Mutating a nanobody against an acyl carrier protein

The target is an acyl carrier protein from Streptosporangiaceae: MDESRASIAAVISCTVAQVTGRESPREDPHLNLLDDFGVDSLALLEVVEILEKRFQVTIPDEDTGQMRTLGDLMSVLQRLTDPTSLRHR

The starting nanobody, numbered sequentially along its chain: EVQLVESGGGLVQPGGSLRLSCAASGYTSSIRITGWYRQAPGKGREFVAAILRSGRASYADSVKGRFTISRDNSKNTVYLQMNSLRAEDTAVYYCAAGVRRRRSTTYWGQGTQVTVSS

Predicted structure:
């Protein structure tokens, strides 16, 4: 599956809205998941699982523990879904 | 609606073990994630551990290697096995469940006291 950066950002925003019950966040990579959107530890784990199923990837616990912003989520998903990142195998 | 009832708290010596239970009732099929938080006197509520419907578990760094979360789907019950307990684990432990219906809702139990003292 090959998705553009804009598509990934849109999917993340929709997923955050579904999990939190809030309106979809702006696609601003600097916005803080906890402070700006109320994504606490429980909500983040749910968001991560939904995104893993949607993009058919596994997000390592190490990455999940370091996520603070929408940009962090975008970067991790871009890395895990980018076919050119696999040429170092 | 979902109701959560915690049990298994108590007084234990440092190095001891306890197993907490969180029994869920109501629309339990709508639970997407169940977890544990704790609150020590004068402090905010702190994430401890969570288990997703898939069975994937996550832990706070302060409890990794000592606590294990698990689920028995036949009993709609989530467990927190707490080993190698320390004084700083003293807190009221709360079960929390993330439920999705029209909007996501987090349901909380009443809490169970865990006291680690000589």
């Amino acid at each position: 599956m090959d998705e553009s950066r804009a598509s990934i950002a849109a999917v993340i925003s929709c997923t955050v809205a579904q999990v939190t019950g809030r309106e979809s966040p702006r696609e601003d990579p600097h916005l803080n998941l906890l402070d700006d959107f109320g994504v606490d530890s429980l909500a983040l784990l749910e968001v991560v699982e939904i995104l893993e199923k949607r993009f058919q990837v596994t997000i390592p616990d190490e990455d999940t523990g370091q996520m603070r912003t929408l940009g962090d989520l975008m970067s991790v998903l871009q890395r895990l879904t980018d076919p050119t990142s696999l040429r170092h195998r | 609606e979902v109701q959560l009832v915690e049990s298994g708290g108590g007084l234990v010596q440092p190095g001891g073990s306890l197993r907490l239970s969180c029994a869920a009732s109501g629309y339990t099929s709508s639970i997407r994630i169940t977890g544990w938080y704790r609150q020590a006197p004068g402090k905010g509520r702190e994430f401890v551990a969570a288990i997703l419907r898939s069975g994937r578990a996550s832990y706070a760094d302060s409890v990794k290697g000592r606590f294990t979360i698990s689920r028995d789907n036949s009993k709609n019950t989530v467990y927190l096995q707490m080993n190698s307990l320390r004084a700083e684990d003293t807190a009221v432990y709360y079960c929390a469940a993330g439920v999705r219906r029209r909007r996501s809702t987090t349901y909380w139990g009443q809490g169970t006291q865990v006291t680690v003292s000589s």

All structures and binding outcomes here are computed predictions, untested by experiment.

The first design is A50T+R100K. In the binder, Ala50 of CDR2 grazes target Leu42 and Leu45, and Arg100 of CDR3 rests against target Gln18. The result is a looser predicted binder than the starting nanobody, which remains the working design. No reliable pose emerges, so contacts cannot explain the loss.

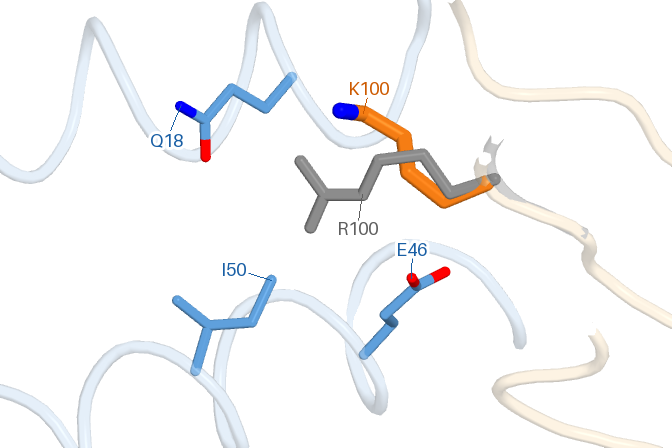
R100K overlaid on the earlier pose near target Gln18, Glu46 and Ile50, with the old side chain gray, the new one orange and target residues blue. In every panel, a dashed line is a polar contact in that particular model; only those that persist from model to model count as bonds in the text.

I33Y+L52K changes Ile33 of CDR1, which sits on target Leu42 and Leu45, and Leu52 of CDR2, which lies against target Glu49. For this variant, the predicted strength of binding shrinks. It cannot be placed with confidence; tyrosine may be too large for the space beside the two leucines, but the lysine could also be responsible.

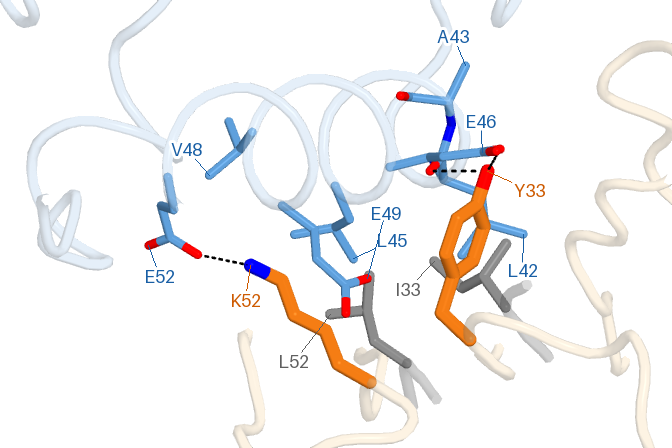
I33Y+L52K with target Leu42, Leu45, Glu46, Glu49 and Glu52.

Next the binder is modified through G35I+R53E. Gly35 of CDR1 just reaches target Leu42, while Arg53 of CDR2 has no consistent partner. Predicted affinity falls, and the pose is uncertain. Crowding at the former glycine is plausible, as is repulsion between the new glutamate and an acidic target surface.

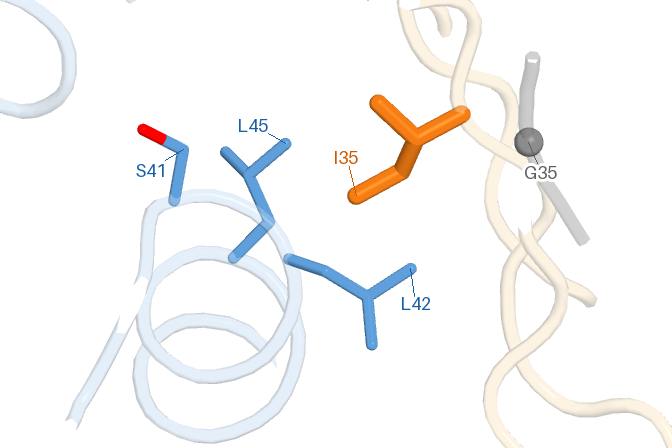
G35I with target Ser41, Leu42 and Leu45.

I33Y+G98F replaces the isoleucine over target Leu42 and Leu45 together with Gly98 of CDR3, which brushes target Leu42. When the pair enters the working design, modelled binding is weakened. Without a dependable pose, there is no telling whether one ring or both are at fault.

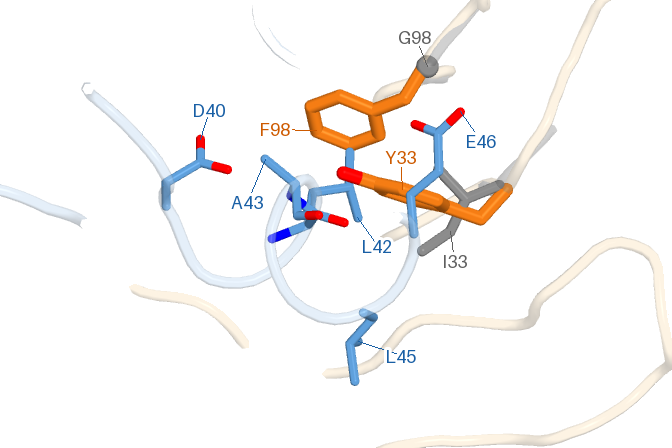
I33Y+G98F overlaid on the earlier pose, with target Leu42, Ala43, Leu45 and Glu46.

In S54N+R100Q, the binder exchanges Ser54 of CDR2, hydrogen bonded to target Glu49, and Arg100, which lies on target Gln18. Against the working design, this variant loses on predicted affinity. Its placement is unresolved, though removing a positive charge near the target's glutamates could be costly.

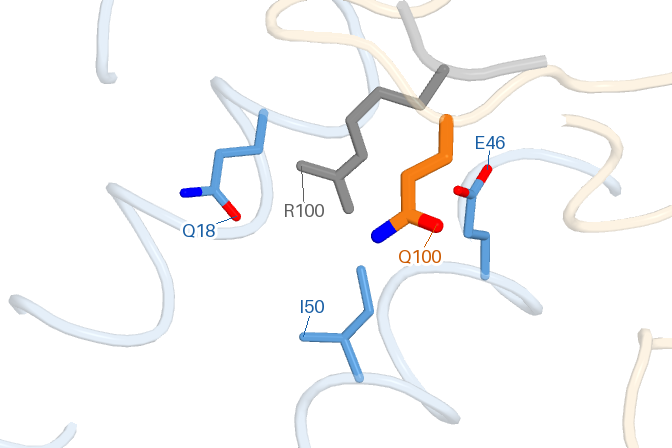
R100Q overlaid on the earlier pose, with target Gln18, Glu46 and Ile50.

S58I+S104I alters two binder serines: Ser58 of CDR2 touches target Leu45, and Ser104 of CDR3 hydrogen bonds to the backbone of target Val19. With these mutations, the binder is expected to bind less tightly. There is no trustworthy pose to inspect, but isoleucine adds bulk at both sites and has no hydroxyl to offer.

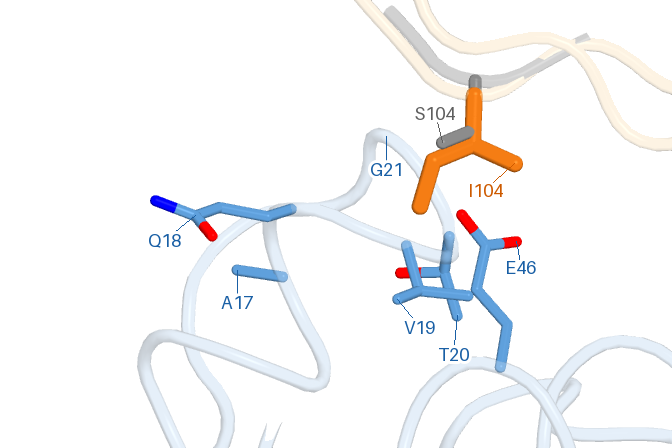
S104I overlaid on the earlier pose, with target Gln18, Val19, Gly21 and Glu46.

L52R+R103I replaces Leu52, lying against target Glu49, and Arg103 of CDR3, hydrogen bonded to the backbone of target Gly21. The result is a tighter predicted binder, and it becomes the working design. Arg52 keeps the contact with target Glu49 and adds a salt bridge to target Glu52, while Ile103 settles against target Gly21. Binder Tyr37 gains a hydrogen bond to the backbone of target Leu42, and binder Ser54 loses its bond to target Glu49. Arginine's reach and charge probably suit this acidic patch, although neither mutation is tested alone.

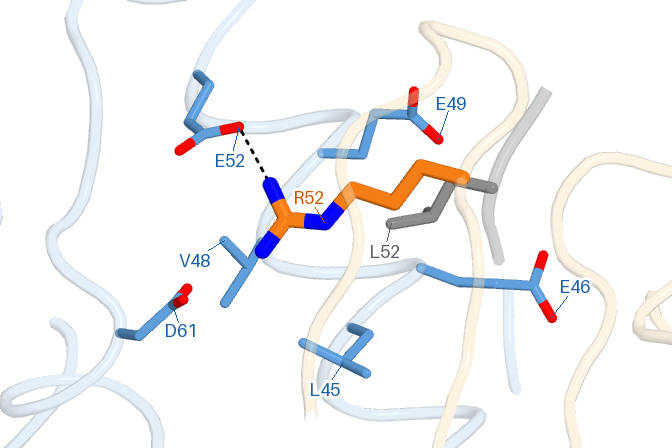
L52R with target Leu45, Glu49, Glu52 and Asp61.

R100E+T106W acts on CDR3, where Arg100 now hydrogen bonds to target Gln18 and Thr106 skims target Leu42. Predicted binding strength shrinks sharply, and no convincing pose is found. Reversing a charge near target Glu46 is a likely liability, and the tryptophan may also be hard to accommodate.

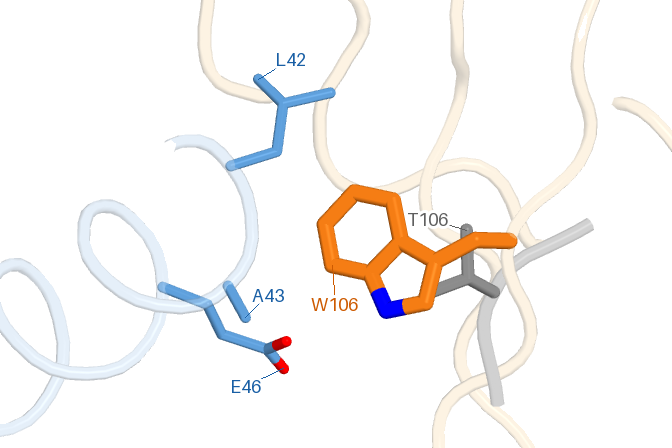
T106W with target Leu42, Ala43 and Glu46.

The binder is next modified through I33V+G98F. Ile33 contacts target Leu42, Leu45 and Glu46, whereas Gly98 hardly reaches target Leu42 and Glu46. Predicted affinity rises greatly, and both mutations are carried forward. Val33 keeps the isoleucine's partners, and Phe98 fits against target Val19, Leu42, Ala43 and Glu46. Binder Arg32 gains a salt bridge to target Glu46, though binder Tyr37 loses its hydrogen bond. The ring seems to fill space that glycine left empty. Since G98F lost alongside I33Y, it may need a small neighbour at binder position 33, but that earlier design also lacked L52R+R103I.

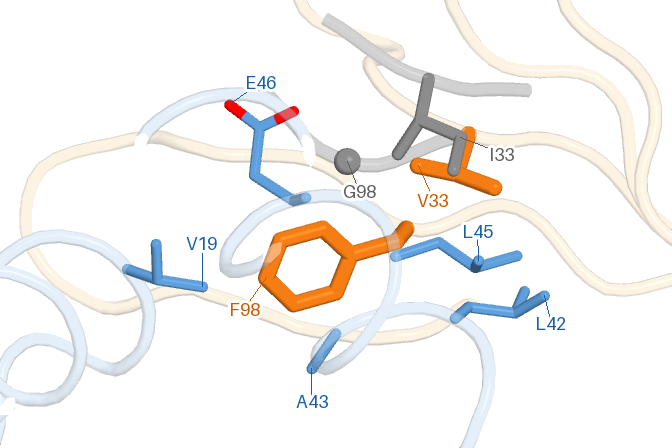
I33V+G98F with target Val19, Leu42, Ala43, Leu45 and Glu46.

R32Y+R102S removes two binder arginines. Arg32 of CDR1 lies against target Glu46 and pairs with its charge, and Arg102 of CDR3 grazes target Gly21. When these mutations are introduced, predicted binding is essentially unchanged, so they are not kept. Tyr32 still leans on target Glu46, Ser102 stays peripheral, and binder Arg100 gains a hydrogen bond to the backbone of target Gln18. The lost salt bridge appears dispensable or compensated.

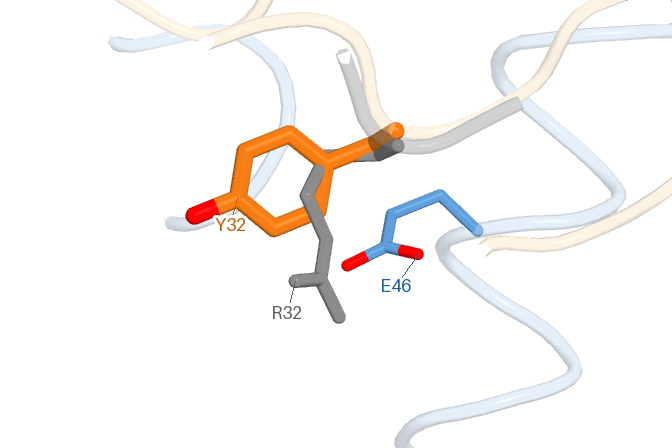
R32Y with target Glu46.

R56S+S58F changes CDR2. Arg56 forms salt bridges with target Glu52 and Asp61 and hydrogen bonds to the backbone of target Ile59; Ser58 touches target Leu45 and bonds to target Asp61. Against the working design, the variant loses on computed affinity. Ser56 manages only a hydrogen bond to target Asp61, while Phe58 meets target Leu45, Asp61 and Thr64. The pose shifts, taking binder Val33 off target Leu42 and moving binder Arg32 from target Glu46 to Glu49. The new packing apparently cannot replace the Arg56 network.

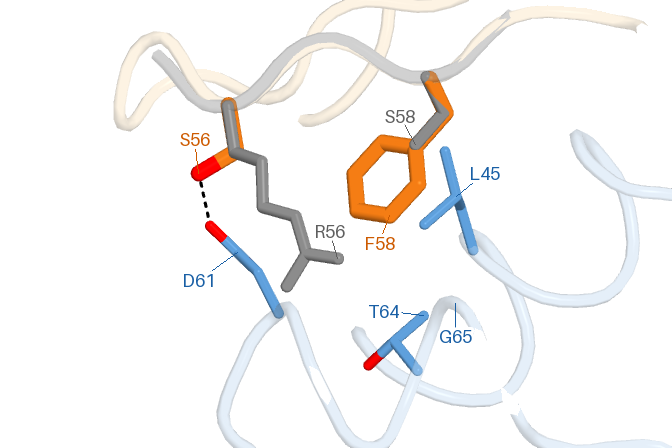
R56S+S58F with target Leu45, Asp61 and Thr64, the old binder overlaid on the new pose.

R56F+F98Y replaces the arginine linking target Glu52, Ile59 and Asp61, and adds a hydroxyl to the ring lying on target Val19, Leu42, Ala43 and Glu46. The binder is expected to bind far less tightly. Phe56 finds no lasting contact, whereas Tyr98 keeps the ring's partners and hydrogen bonds to the backbone of target Val19. Binder Arg100 stops packing against target Glu46. The missing Arg56 salt bridges are the most visible likely cause.

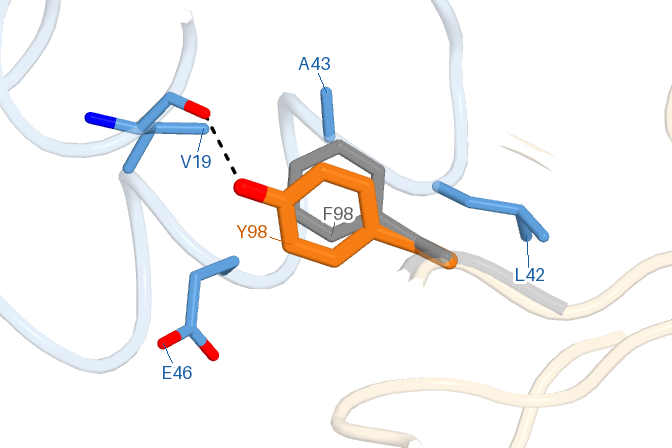
F98Y with target Val19, Leu42, Ala43 and Glu46.

R56T+R100L changes that same bridging Arg56 along with Arg100, which in the working design lies against target Glu46 and forms a salt bridge with it. The result is a looser predicted binder. Thr56 makes no stable contact, and Leu100 rests on target Val19. One hydrophobic contact is probably a poor exchange for charge pairing at two sites.

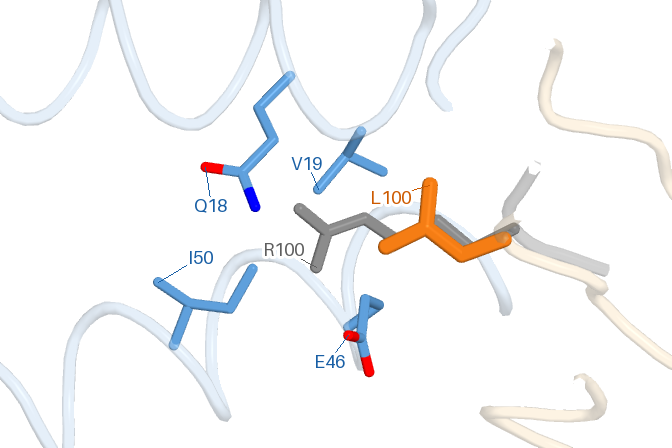
R100L with target Gln18, Val19, Glu46 and Ile50.

R56S+F98Y again alters the arginine held by target Glu52 and Asp61 and the ring between target Val19 and Leu42. Predicted binding strength drops steeply. Ser56 has no steady partner, Tyr98 again bonds to the backbone of target Val19, and binder Ser58 and Arg100 lose contacts with target Asp61 and Glu46, respectively. Both Tyr98 designs fare worse than the other Arg56 replacements, suggesting that the hydroxyl carries its own cost, perhaps by disturbing Arg100.

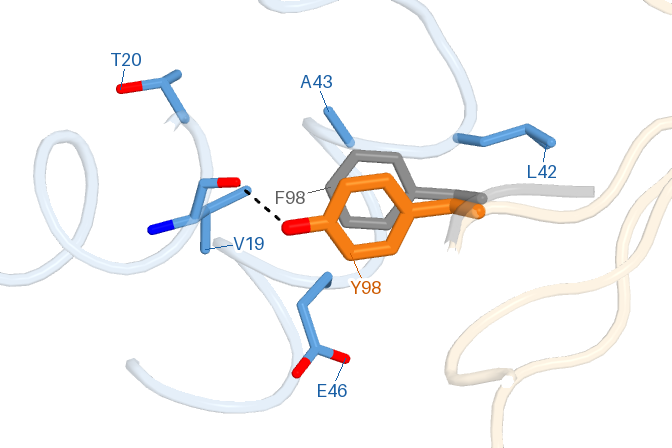
F98Y with target Val19, Thr20, Leu42, Ala43 and Glu46.

Through S58K+R100G, the binder changes the serine touching target Leu45 and Asp61 and the arginine paired with target Glu46. Its modelled affinity falls a long way. Lys58 retains only the contact with target Leu45, Gly100 holds nothing, and the pose shifts, with binder Arg32 losing its salt bridge as well. Leaving target Glu46 without either arginine partner may account for much of this, and glycine could also loosen CDR3.

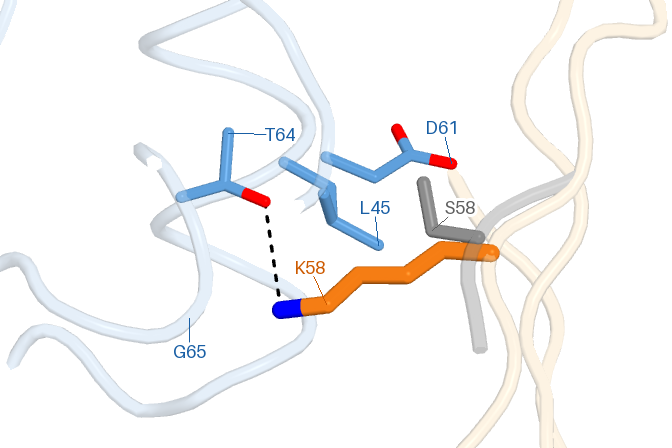
S58K with target Leu45, Asp61, Thr64 and Gly65.

R32Y+T106R replaces Arg32, paired with target Glu46, and Thr106, now hydrogen bonded to target Asp40. When the pair is introduced, predicted binding improves, and this becomes the working design. Arg106 forms a salt bridge with target Asp40, while Tyr32 only brushes target Glu46, Glu49 and Lys53. Binder Tyr37 gains hydrogen bonds to target Asp40 and the backbone of target Leu42, though binder Arg52 and Ser58 ease away from target Leu45. R32Y was part of an earlier tie, so Arg106 is the likelier source of the gain, without being strictly isolated.

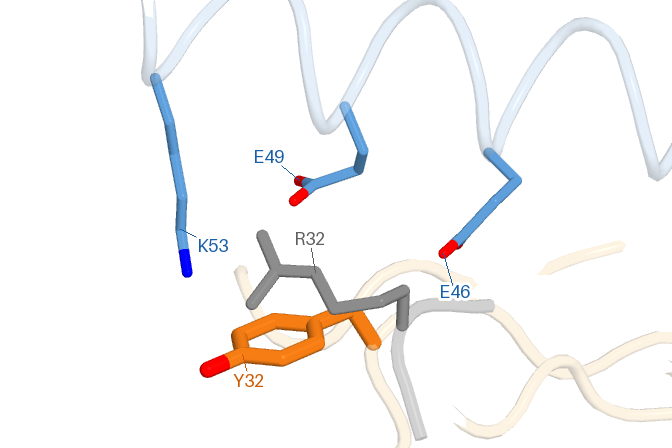
R32Y with target Glu46, Glu49 and Lys53, the old binder overlaid on the new pose.

S58E+R100A changes Ser58, now scarcely touching target Leu45, and Arg100, which now forms salt bridges with target Glu46 and Glu49 and lies on target Ile50. Against the working design, the variant loses heavily on predicted affinity. No pose is reliable, but alanine cannot make those salt bridges, and the new glutamate may be repelled by target Asp61.

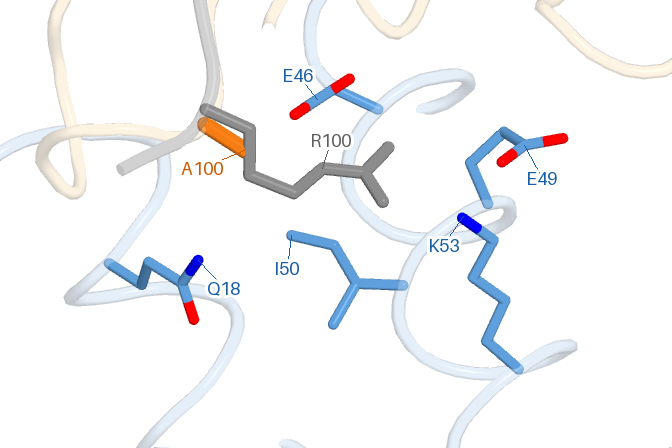
R100A overlaid on the earlier pose, with target Gln18, Glu46, Glu49 and Ile50.

The best design overall carries R32Y+I33V+L52R+G98F+R103I+T106R, has a confidently modelled interface and is predicted to bind far more tightly than the start: EVQLVESGGGLVQPGGSLRLSCAASGYTSSIYVTGWYRQAPGKGREFVAAIRRSGRASYADSVKGRFTISRDNSKNTVYLQMNSLRAEDTAVYYCAAFVRRRISTRYWGQGTQVTVSS

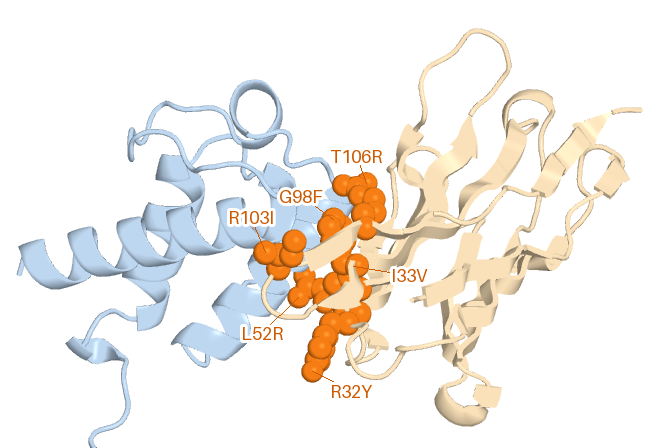
The final complex, with the target pale blue, the binder pale orange and side chains that differ from the start as orange spheres.

For this target, the predictions favor a fitted hydrophobic centre surrounded by arginines. At the centre, a small aliphatic residue at binder position 33 covers target Leu42 and Leu45, and a phenylalanine at binder position 98 lies among target Val19, Leu42, Ala43 and Glu46. From the nanobody framework, Tyr37 hydrogen bonds to target Asp40 and the Leu42 backbone, and Phe47 rests on target Ser41. The binder's small, polar Ser104 bonds to target Glu46 and the backbone of target Gln18.

Around that centre, the predictions favor long, positive side chains that reach particular carboxylates: binder Arg52 to target Glu52, Arg56 to target Glu52 and Asp61, Arg100 to target Glu46 and Glu49, and Arg106 to target Asp40. The binder's original arginines at positions 32, 102 and 103 appear replaceable, so placement seems to matter more than total charge.

The predictions disfavor every design that replaces binder Arg56, Ser58 or Arg100, even with lysine at position 100, as well as those with tyrosine at binder position 33 or 98 or with an added glutamate. Because the mutations all come in pairs, these preferences are inferences, firmest where the same result recurs with different partners.